Student: The target is the cobalamin biosynthesis protein CbiX from Campylobacterales, possibly a single domain of it.

Target sequence: MKAIIFIAHGSKKDKSNNEFKALVENISKNVKTYELKKAAFLELASPSIEETALEFIKKGAKDISFYPFFLNSGKHVLIDLPEIIDGLKKEYKDINFTLLEHFGKSKRIEEIILSDIE

Starting binder: NSDDDEDEEELRWEVNSWIQLIERLLDRGLVRRKLTRQILKVIALQLLEALDEEGMSDEEEKAELRARLEELYDRLEAIDEAEEASSSSASSQ

The predicted pose of the binder on its target:
Amino acid sequence: MKAIIFIAHGSKKDKSNNEFKALVENISKNVKTYELKKAAFLELASPSIEETALEFIKKGAKDISFYPFFLNSGKHVLIDLPEIIDGLKKEYKDINFTLLEHFGKSKRIEEIILSDIE
Amino acid sequence: NSDDDEDEEELRWEVNSWIQLIERLLDRGLVRRKLTRQILKVIALQLLEALDEEGMSDEEEKAELRARLEELYDRLEAIDEAEEASSSSASSQ
């Protein structure tokens, strides 16, 4: 059973958290390779990454991927997320945890260049 | 610390790069899918939050970038609202 957790930073502003949850809900309708899919937050909002991972493990997930919906590769991407995932790996050794490349790295420059060529 | 200057320059580059991309997509009408608009709205909100975390020392530049991001978000929201209103009208016919 494969699961994916879409990660945002989290915000005290409900509007931001709700927009992200709505995005993940719509993405989830079109994703077929993962049986379990949910939005989770690093800070300031529920559910947390750890809560969501635990929920999926209890539901029978054996492969859990983390997709960081971050625009840049700051401390959260380079330090905070790897530390959380390493903690999960140590606790749940029978589960395969994968940190996917964050959203911002894959789209930013190439899309601008392609738009200028057209 | 020189790390702060490098972080601010990276944020400025990120915000301007995304503003230019979103403006170009909107101006060319390349935001026809609701999913595309949802992605761009989340991006705009995340950039607004990054500006609020005191990522920029120039208050005038920060205010300008915030206003541009807010305008882009509002343009995306207006398209969603117009599309929903048009869809409801079409359904009733």

Tutor: Every structure and binding outcome here comes from computation rather than experiment.

Student: The first trial is Val42Trp + Gln46Met + Glu49Gln, all in the binder's second helix. Val42 packs against target Glu19, Phe20, Leu23 and Phe69. Gln46 hydrogen-bonds to the target's Phe69 backbone, and Glu49 to its Ser11 and Ser16. Tell me what this does to predicted affinity.

Tutor: Lowers it, and no reliable pose emerges. Tryptophan may be too large for valine's place, and methionine cannot replace glutamine's hydrogen bond. The starting design remains the parent.

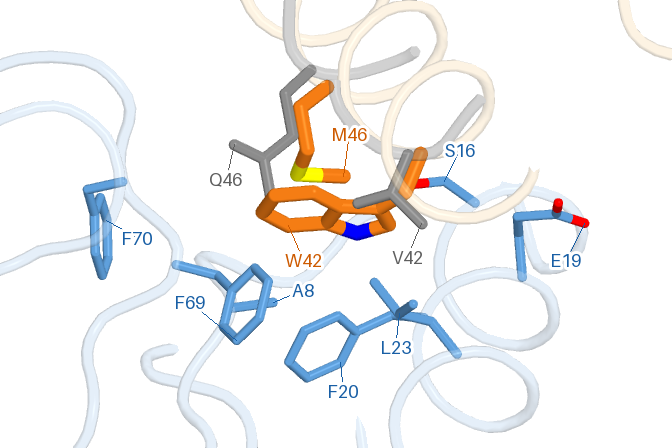
Val42Trp and Gln46Met near target Phe20, Leu23 and Phe69, with old side chains gray, new ones orange and target residues blue. These views use one predicted model apiece and draw its polar contacts as dashes; the text counts only contacts that most of the models share.

Student: Val42Met + Gln46Phe + Asp52Asn also alters binder Asp52, which forms a salt bridge with target Lys13. Is this a weaker or stronger partner?

Tutor: Much weaker, the prediction suggests, with no dependable placement. It removes Asp52's charge and Gln46's polar group while lengthening residue 42, and any of these could matter.

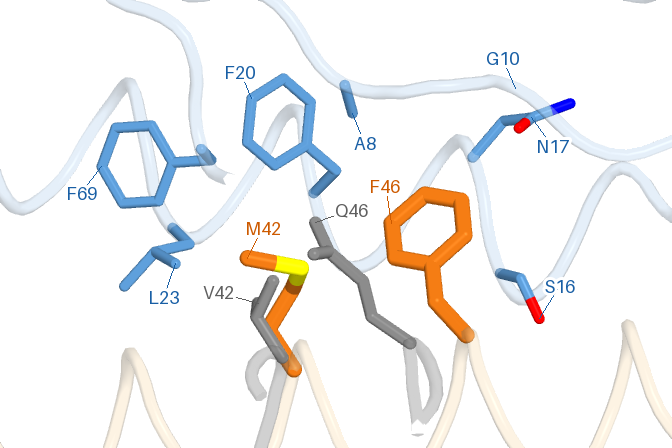
Val42Met and Gln46Phe beside target Phe20, Leu23 and Phe69.

Student: Next is Gln20Asn + Val42Phe + Leu45Glu. Binder Gln20, in the first helix, has no lasting contact, while Leu45 rests against target Glu19. Up, down or flat for predicted binding?

Tutor: Down, and the pose is uncertain. Phenylalanine may crowd valine's site, and the new glutamate could repel target Glu19.

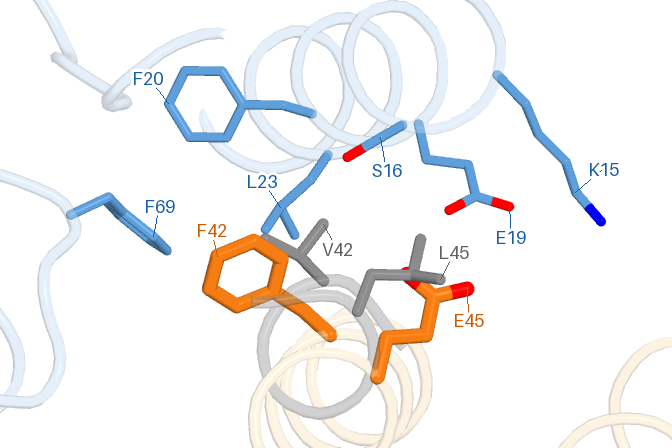
Val42Phe and Leu45Glu near target Glu19, Phe20 and Leu23.

Student: In Gln38Gly + Leu45Lys + Glu49Ser, the newly involved Gln38 packs against target Leu23 and Asn26 and hydrogen-bonds to the latter. Verdict?

Tutor: Strongly detrimental in the prediction, with no trustworthy pose. Glycine discards Gln38's side chain and tends to destabilize helices, while serine may not reach Glu49's partners.

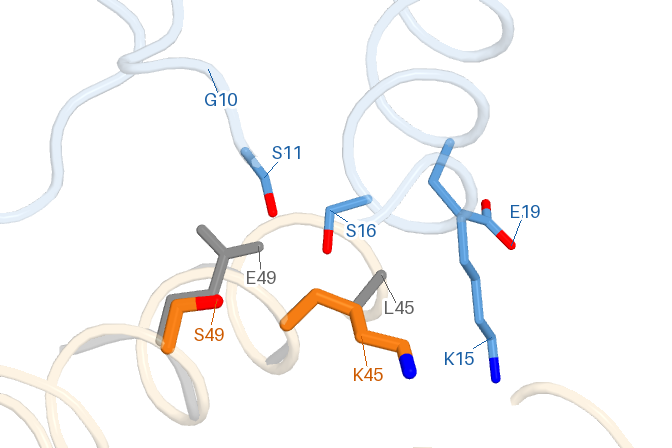
Glu49Ser and Leu45Lys, laid onto the parent's pose, near target Ser11, Lys15, Ser16 and Glu19.

Student: Binder Ile43 contacts target Leu71 and Phe103, and Leu47 also lies against Leu71. Is Ile43Leu + Leu45Phe + Leu47Asp expected to increase affinity?

Tutor: No; a large decrease is expected, and the binder has no clear placement. A charged aspartate beside hydrophobic target Leu71 is a plausible cause, though the other mutations may contribute.

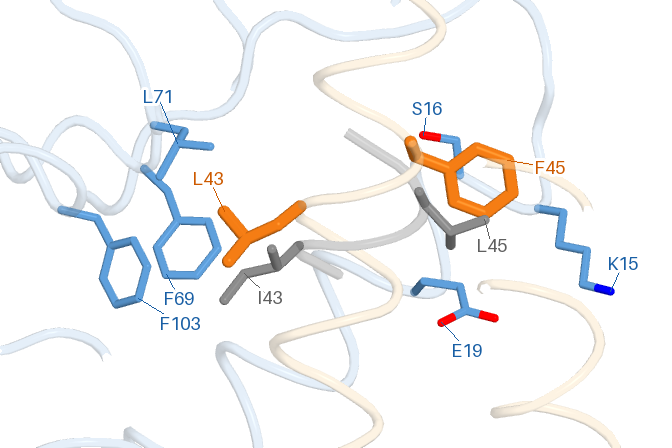
Ile43Leu and Leu45Phe with target Glu19, Leu71 and Phe103.

Student: Glu14Pro + Leu35Ala + Lys41Ile changes residues with only light contacts: Glu14 with target Leu71 and Asn72, Leu35 with Leu23, Asn26 and Ile27, and Lys41 with Glu19. What happens to predicted affinity?

Tutor: It falls sharply, leaving no credible pose. Such faint contacts hardly explain that, but proline inside the first helix could disrupt the binder's fold.

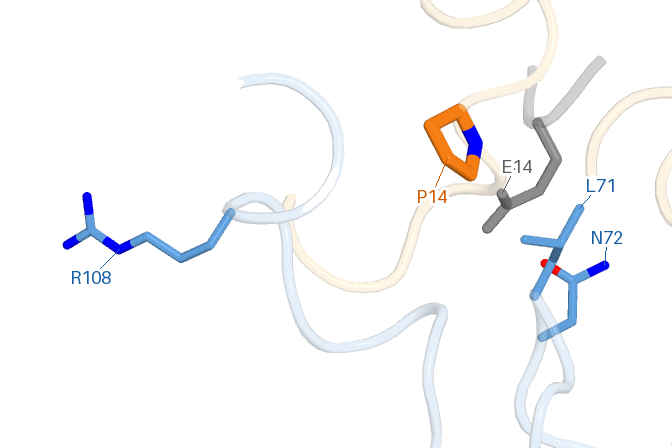
Glu14Pro near target Leu71 and Asn72.

Student: Val42Leu + Gln46Leu + Glu49Trp returns to the valine against target Phe20 and the hydrogen bonds to target Phe69, Ser11 and Ser16. Weaker or stronger?

Tutor: Far weaker, it appears from the model, which cannot settle on a pose. Bulky, greasy groups probably suit those polar partners poorly. Every larger residue at 42 so far accompanies a loss, though never as a lone mutation.

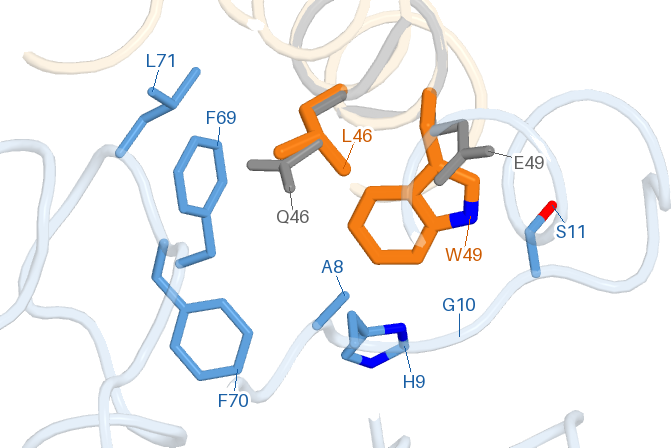
Glu49Trp and Gln46Leu, laid onto the parent's pose, near target Ser11, Phe69 and Leu71.

Student: Gln38Glu + Ile39Leu + Glu49Gln brings in binder Ile39, which sits against target Leu23 and Phe103. Is predicted binding up, down or flat?

Tutor: Down, without a convincing pose. Sizes hardly change, so charge at 38 or 49, or branching at 39, may matter. The parent is still the starting design.

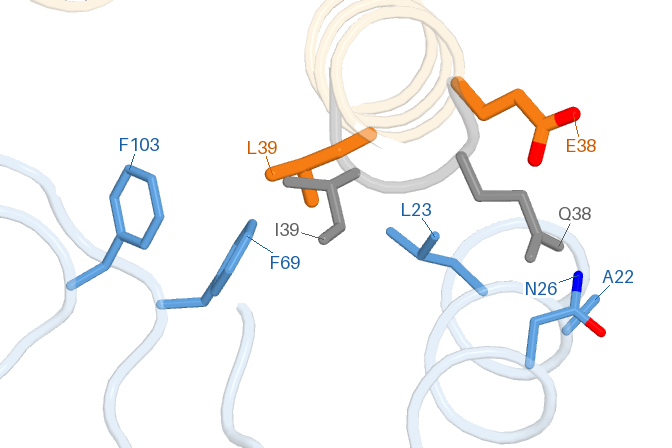
Ile39Leu and Gln38Glu beside target Leu23, Asn26 and Phe103.

Student: Glu49Asp alone shortens the side chain that hydrogen-bonds to target Ser11 and Ser16. Your verdict?

Tutor: Beneficial, as predicted, and it becomes the parent. Asp49 keeps those bonds and adds a salt bridge to target Lys13, so the shorter arm seems to position the charge better. Binder Leu45 also gains packing against target Ser16, while binder Tyr73 loses a hydrogen bond to target Glu19.

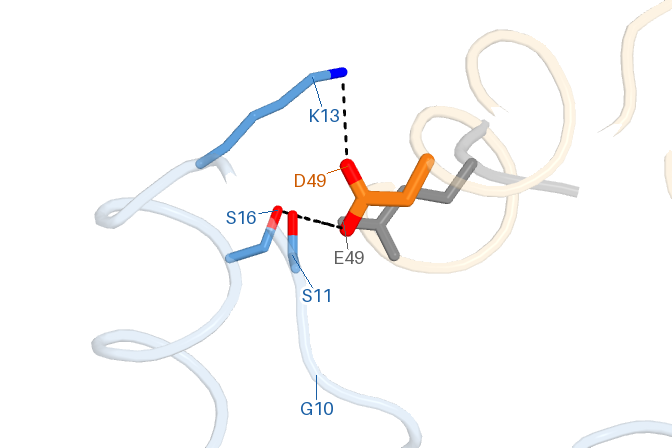
Glu49Asp among target Ser11, Lys13 and Ser16.

Student: In this parent, Leu35 grazes target Leu23 and Ile27. Is Leu35Ile expected to increase affinity?

Tutor: No; essentially no change is expected. Isoleucine brushes the same residues plus target Asn26, probably too lightly to matter. The parent keeps leucine.

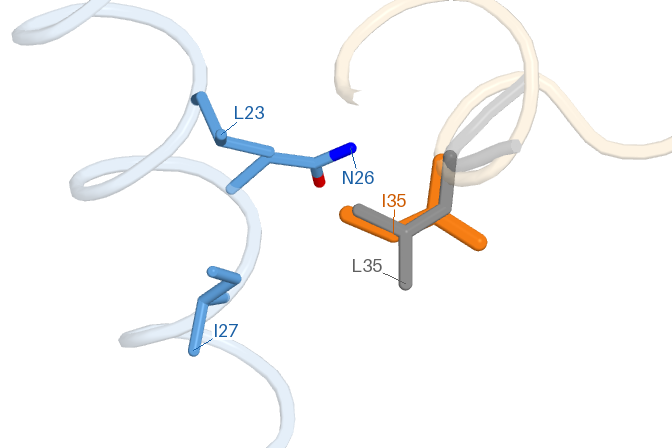
Leu35Ile near target Leu23, Asn26 and Ile27.

Student: Asp49Leu replaces the residue bonded to target Ser11, Ser16 and Lys13. Tell me what it does to predicted affinity.

Tutor: Lowers it greatly, and the pose becomes unreliable. This single mutation isolates position 49. Leucine is similar in size but offers neither hydrogen bonds nor charge, so the site evidently favors aspartate's chemistry. Asp49 stays.

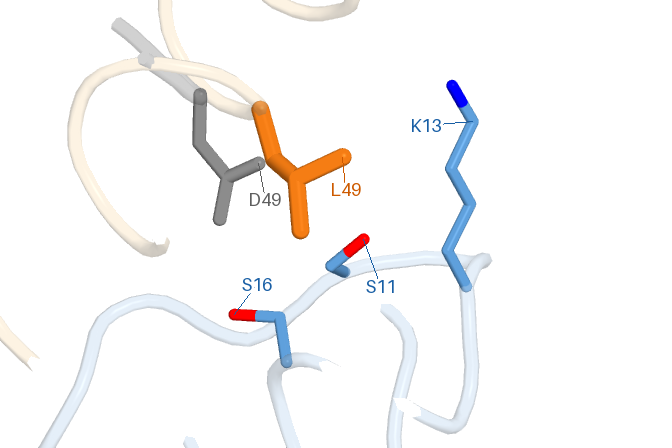
Asp49Leu beside target Ser11, Lys13 and Ser16.

Student: Now Glu10Asn + Glu14His + Gln38Ile. Binder Glu10 skims target Asn72, and Glu14 now packs against target Leu71 and Asn72, hydrogen-bonding to the latter. Gln38 still bonds to target Asn26. Is the variant a weaker or stronger partner?

Tutor: Much weaker, as modelled, so it is dropped. Asn10 has no stable contact, and His14 only grazes target Asn72. Ile38 keeps the packing against target Leu23 and Asn26 but lacks the hydrogen bond, and binder Lys41 stops packing against target Glu19. The lost polar contacts may be responsible.

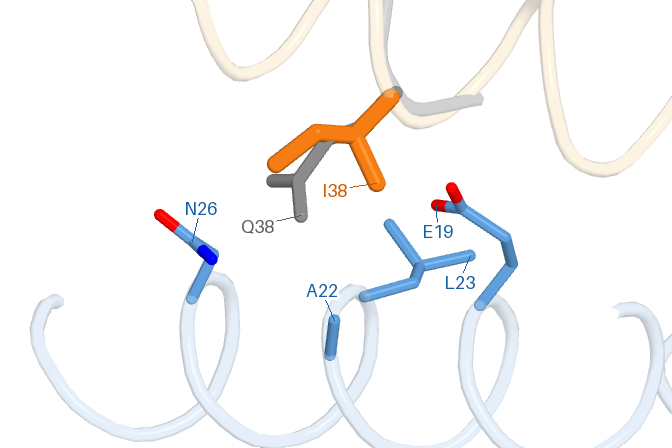
Gln38Ile near target Ala22, Leu23 and Asn26.

Student: Glu14Lys + Arg33Phe + Leu35Val includes Arg33, a binder loop residue that packs against target Asp116 and forms a salt bridge with it. Up, down or flat in the prediction?

Tutor: Flat, so the parent stays. Lys14 just reaches target Asn72, Phe33 holds no contact and Val35 touches only lightly, while binder Tyr73 regains its bond to target Glu19. Glu14's hydrogen bond and Arg33's salt bridge look dispensable, which casts more suspicion on Gln38Ile in the previous trial.

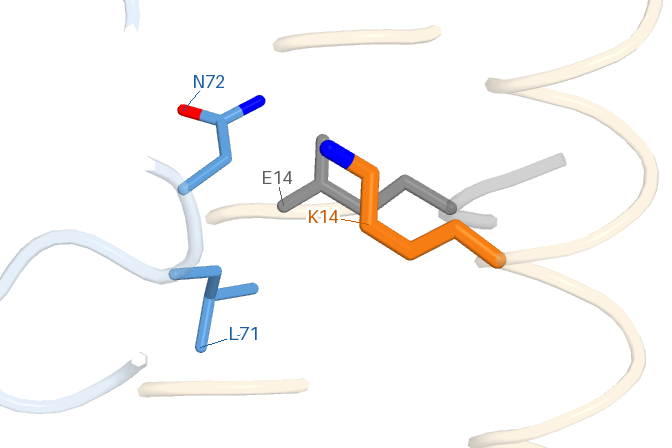
Glu14Lys beside target Leu71 and Asn72.

Student: Consider Gln46Met + Leu47Val + Arg66Leu. Gln46 bonds to the target's Phe69 backbone, Leu47 contacts its Leu71, and Arg66, in the binder's third helix, sits near the like-charged target Lys13. Verdict?

Tutor: Detrimental by prediction, and not kept. Met46 merely brushes target Ala8, and neither Val47 nor Leu66 keeps a steady contact. Any relief of repulsion seems outweighed by the lost hydrogen bond and packing.

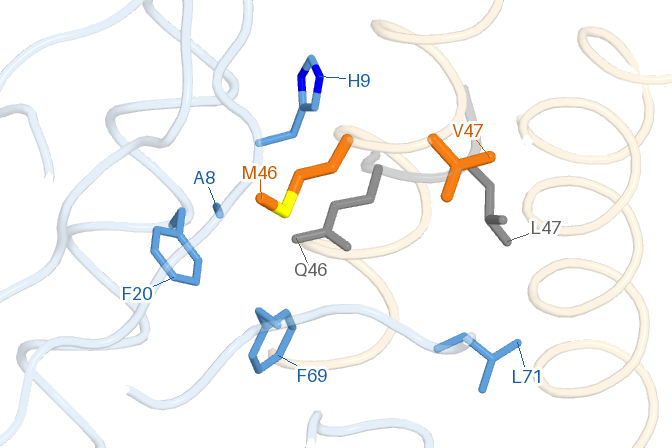
Gln46Met and Leu47Val near target Ala8, Phe69 and Leu71.

Student: Arg33Lys + Ile43Val + Ser87Gly changes the partner of target Asp116, the isoleucine against target Leu71 and Phe103, and a binder loop serine with no lasting contact. Is affinity expected to increase?

Tutor: Yes, an increase is expected, and this is the new parent. Lys33 only skims target Asp116, Val43 keeps isoleucine's partners, and Gly87 stays out of contact. Valine might fit more comfortably, but the contacts don't explain the gain or single out a mutation.

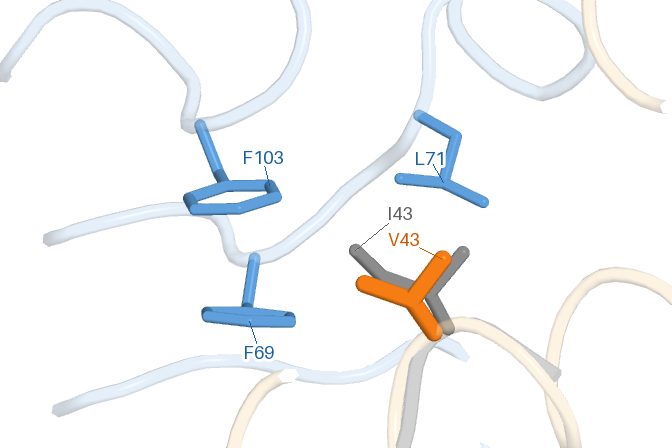
Ile43Val with target Phe69, Leu71 and Phe103.

Student: Next, Glu14Leu + Lys34Leu + Leu35Ile. Here Glu14 packs against target Leu71 and Asn72 and hydrogen-bonds to target Asn72 and Ser73. Lys34 grazes target Asn26, and Leu35 lightly touches target Leu23, Asn26 and Ile27. What does this do to predicted affinity?

Tutor: Raises it, and all three carry forward. Leu14 keeps the packing without the hydrogen bonds, Leu34 still only grazes target Asn26, and Ile35 now packs against target Leu23 and Asn26. Better hydrophobic contact may be the reason. Leu35Ile alone was neutral in an earlier parent, so it cannot simply take the credit.

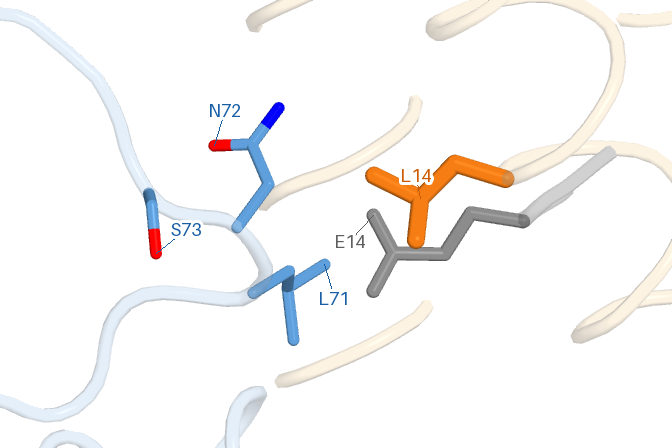
Glu14Leu near target Leu71, Asn72 and Ser73.

Student: Which design is best overall?

Tutor: That last one, with a confidently modelled interface and far better predicted binding than the start. It carries Glu14Leu + Arg33Lys + Lys34Leu + Leu35Ile + Ile43Val + Glu49Asp + Ser87Gly.

Final binder: NSDDDEDEEELRWLVNSWIQLIERLLDRGLVRKLITRQILKVVALQLLDALDEEGMSDEEEKAELRARLEELYDRLEAIDEAEEASGSSASSQ

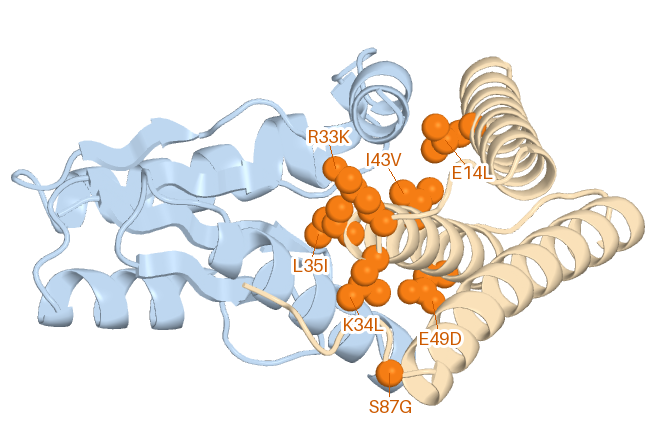
The whole final complex, with the target pale blue, the binder pale orange and side chains that differ from the start as orange spheres.

Student: What does this target want from a binder?

Tutor: The predictions favor a second helix that lays modestly sized hydrophobic residues, Ile35, Ile39, Val42, Val43 and Leu47, across target Phe20, Leu23, Phe69, Leu71 and Phe103. Binder Leu45 rests on target Lys15, Ser16 and Glu19. Binder Leu14 adds packing at target Leu71, while the unmutated Trp18, Leu21, Leu25, Leu30 and Thr36 cover target Phe103, Ile109, Glu110, Ile113 and Ile117.

They also favor well-placed polar groups. The clearest case is aspartate at binder position 49, facing target Ser11, Lys13 and Ser16. Binder Gln38 bonds to target Asn26 and the Ala22 backbone, and Gln46 to the target's Phe69 backbone. Binder Asp52 and Lys41 pair with target Lys13 and Glu19, respectively.

They disfavor leucine at 49. Less certainly, because these changes came in groups, they argue against bulk at 42, replacing the glutamines at 38 and 46, charge at 47, and proline or glycine within the contacting helices.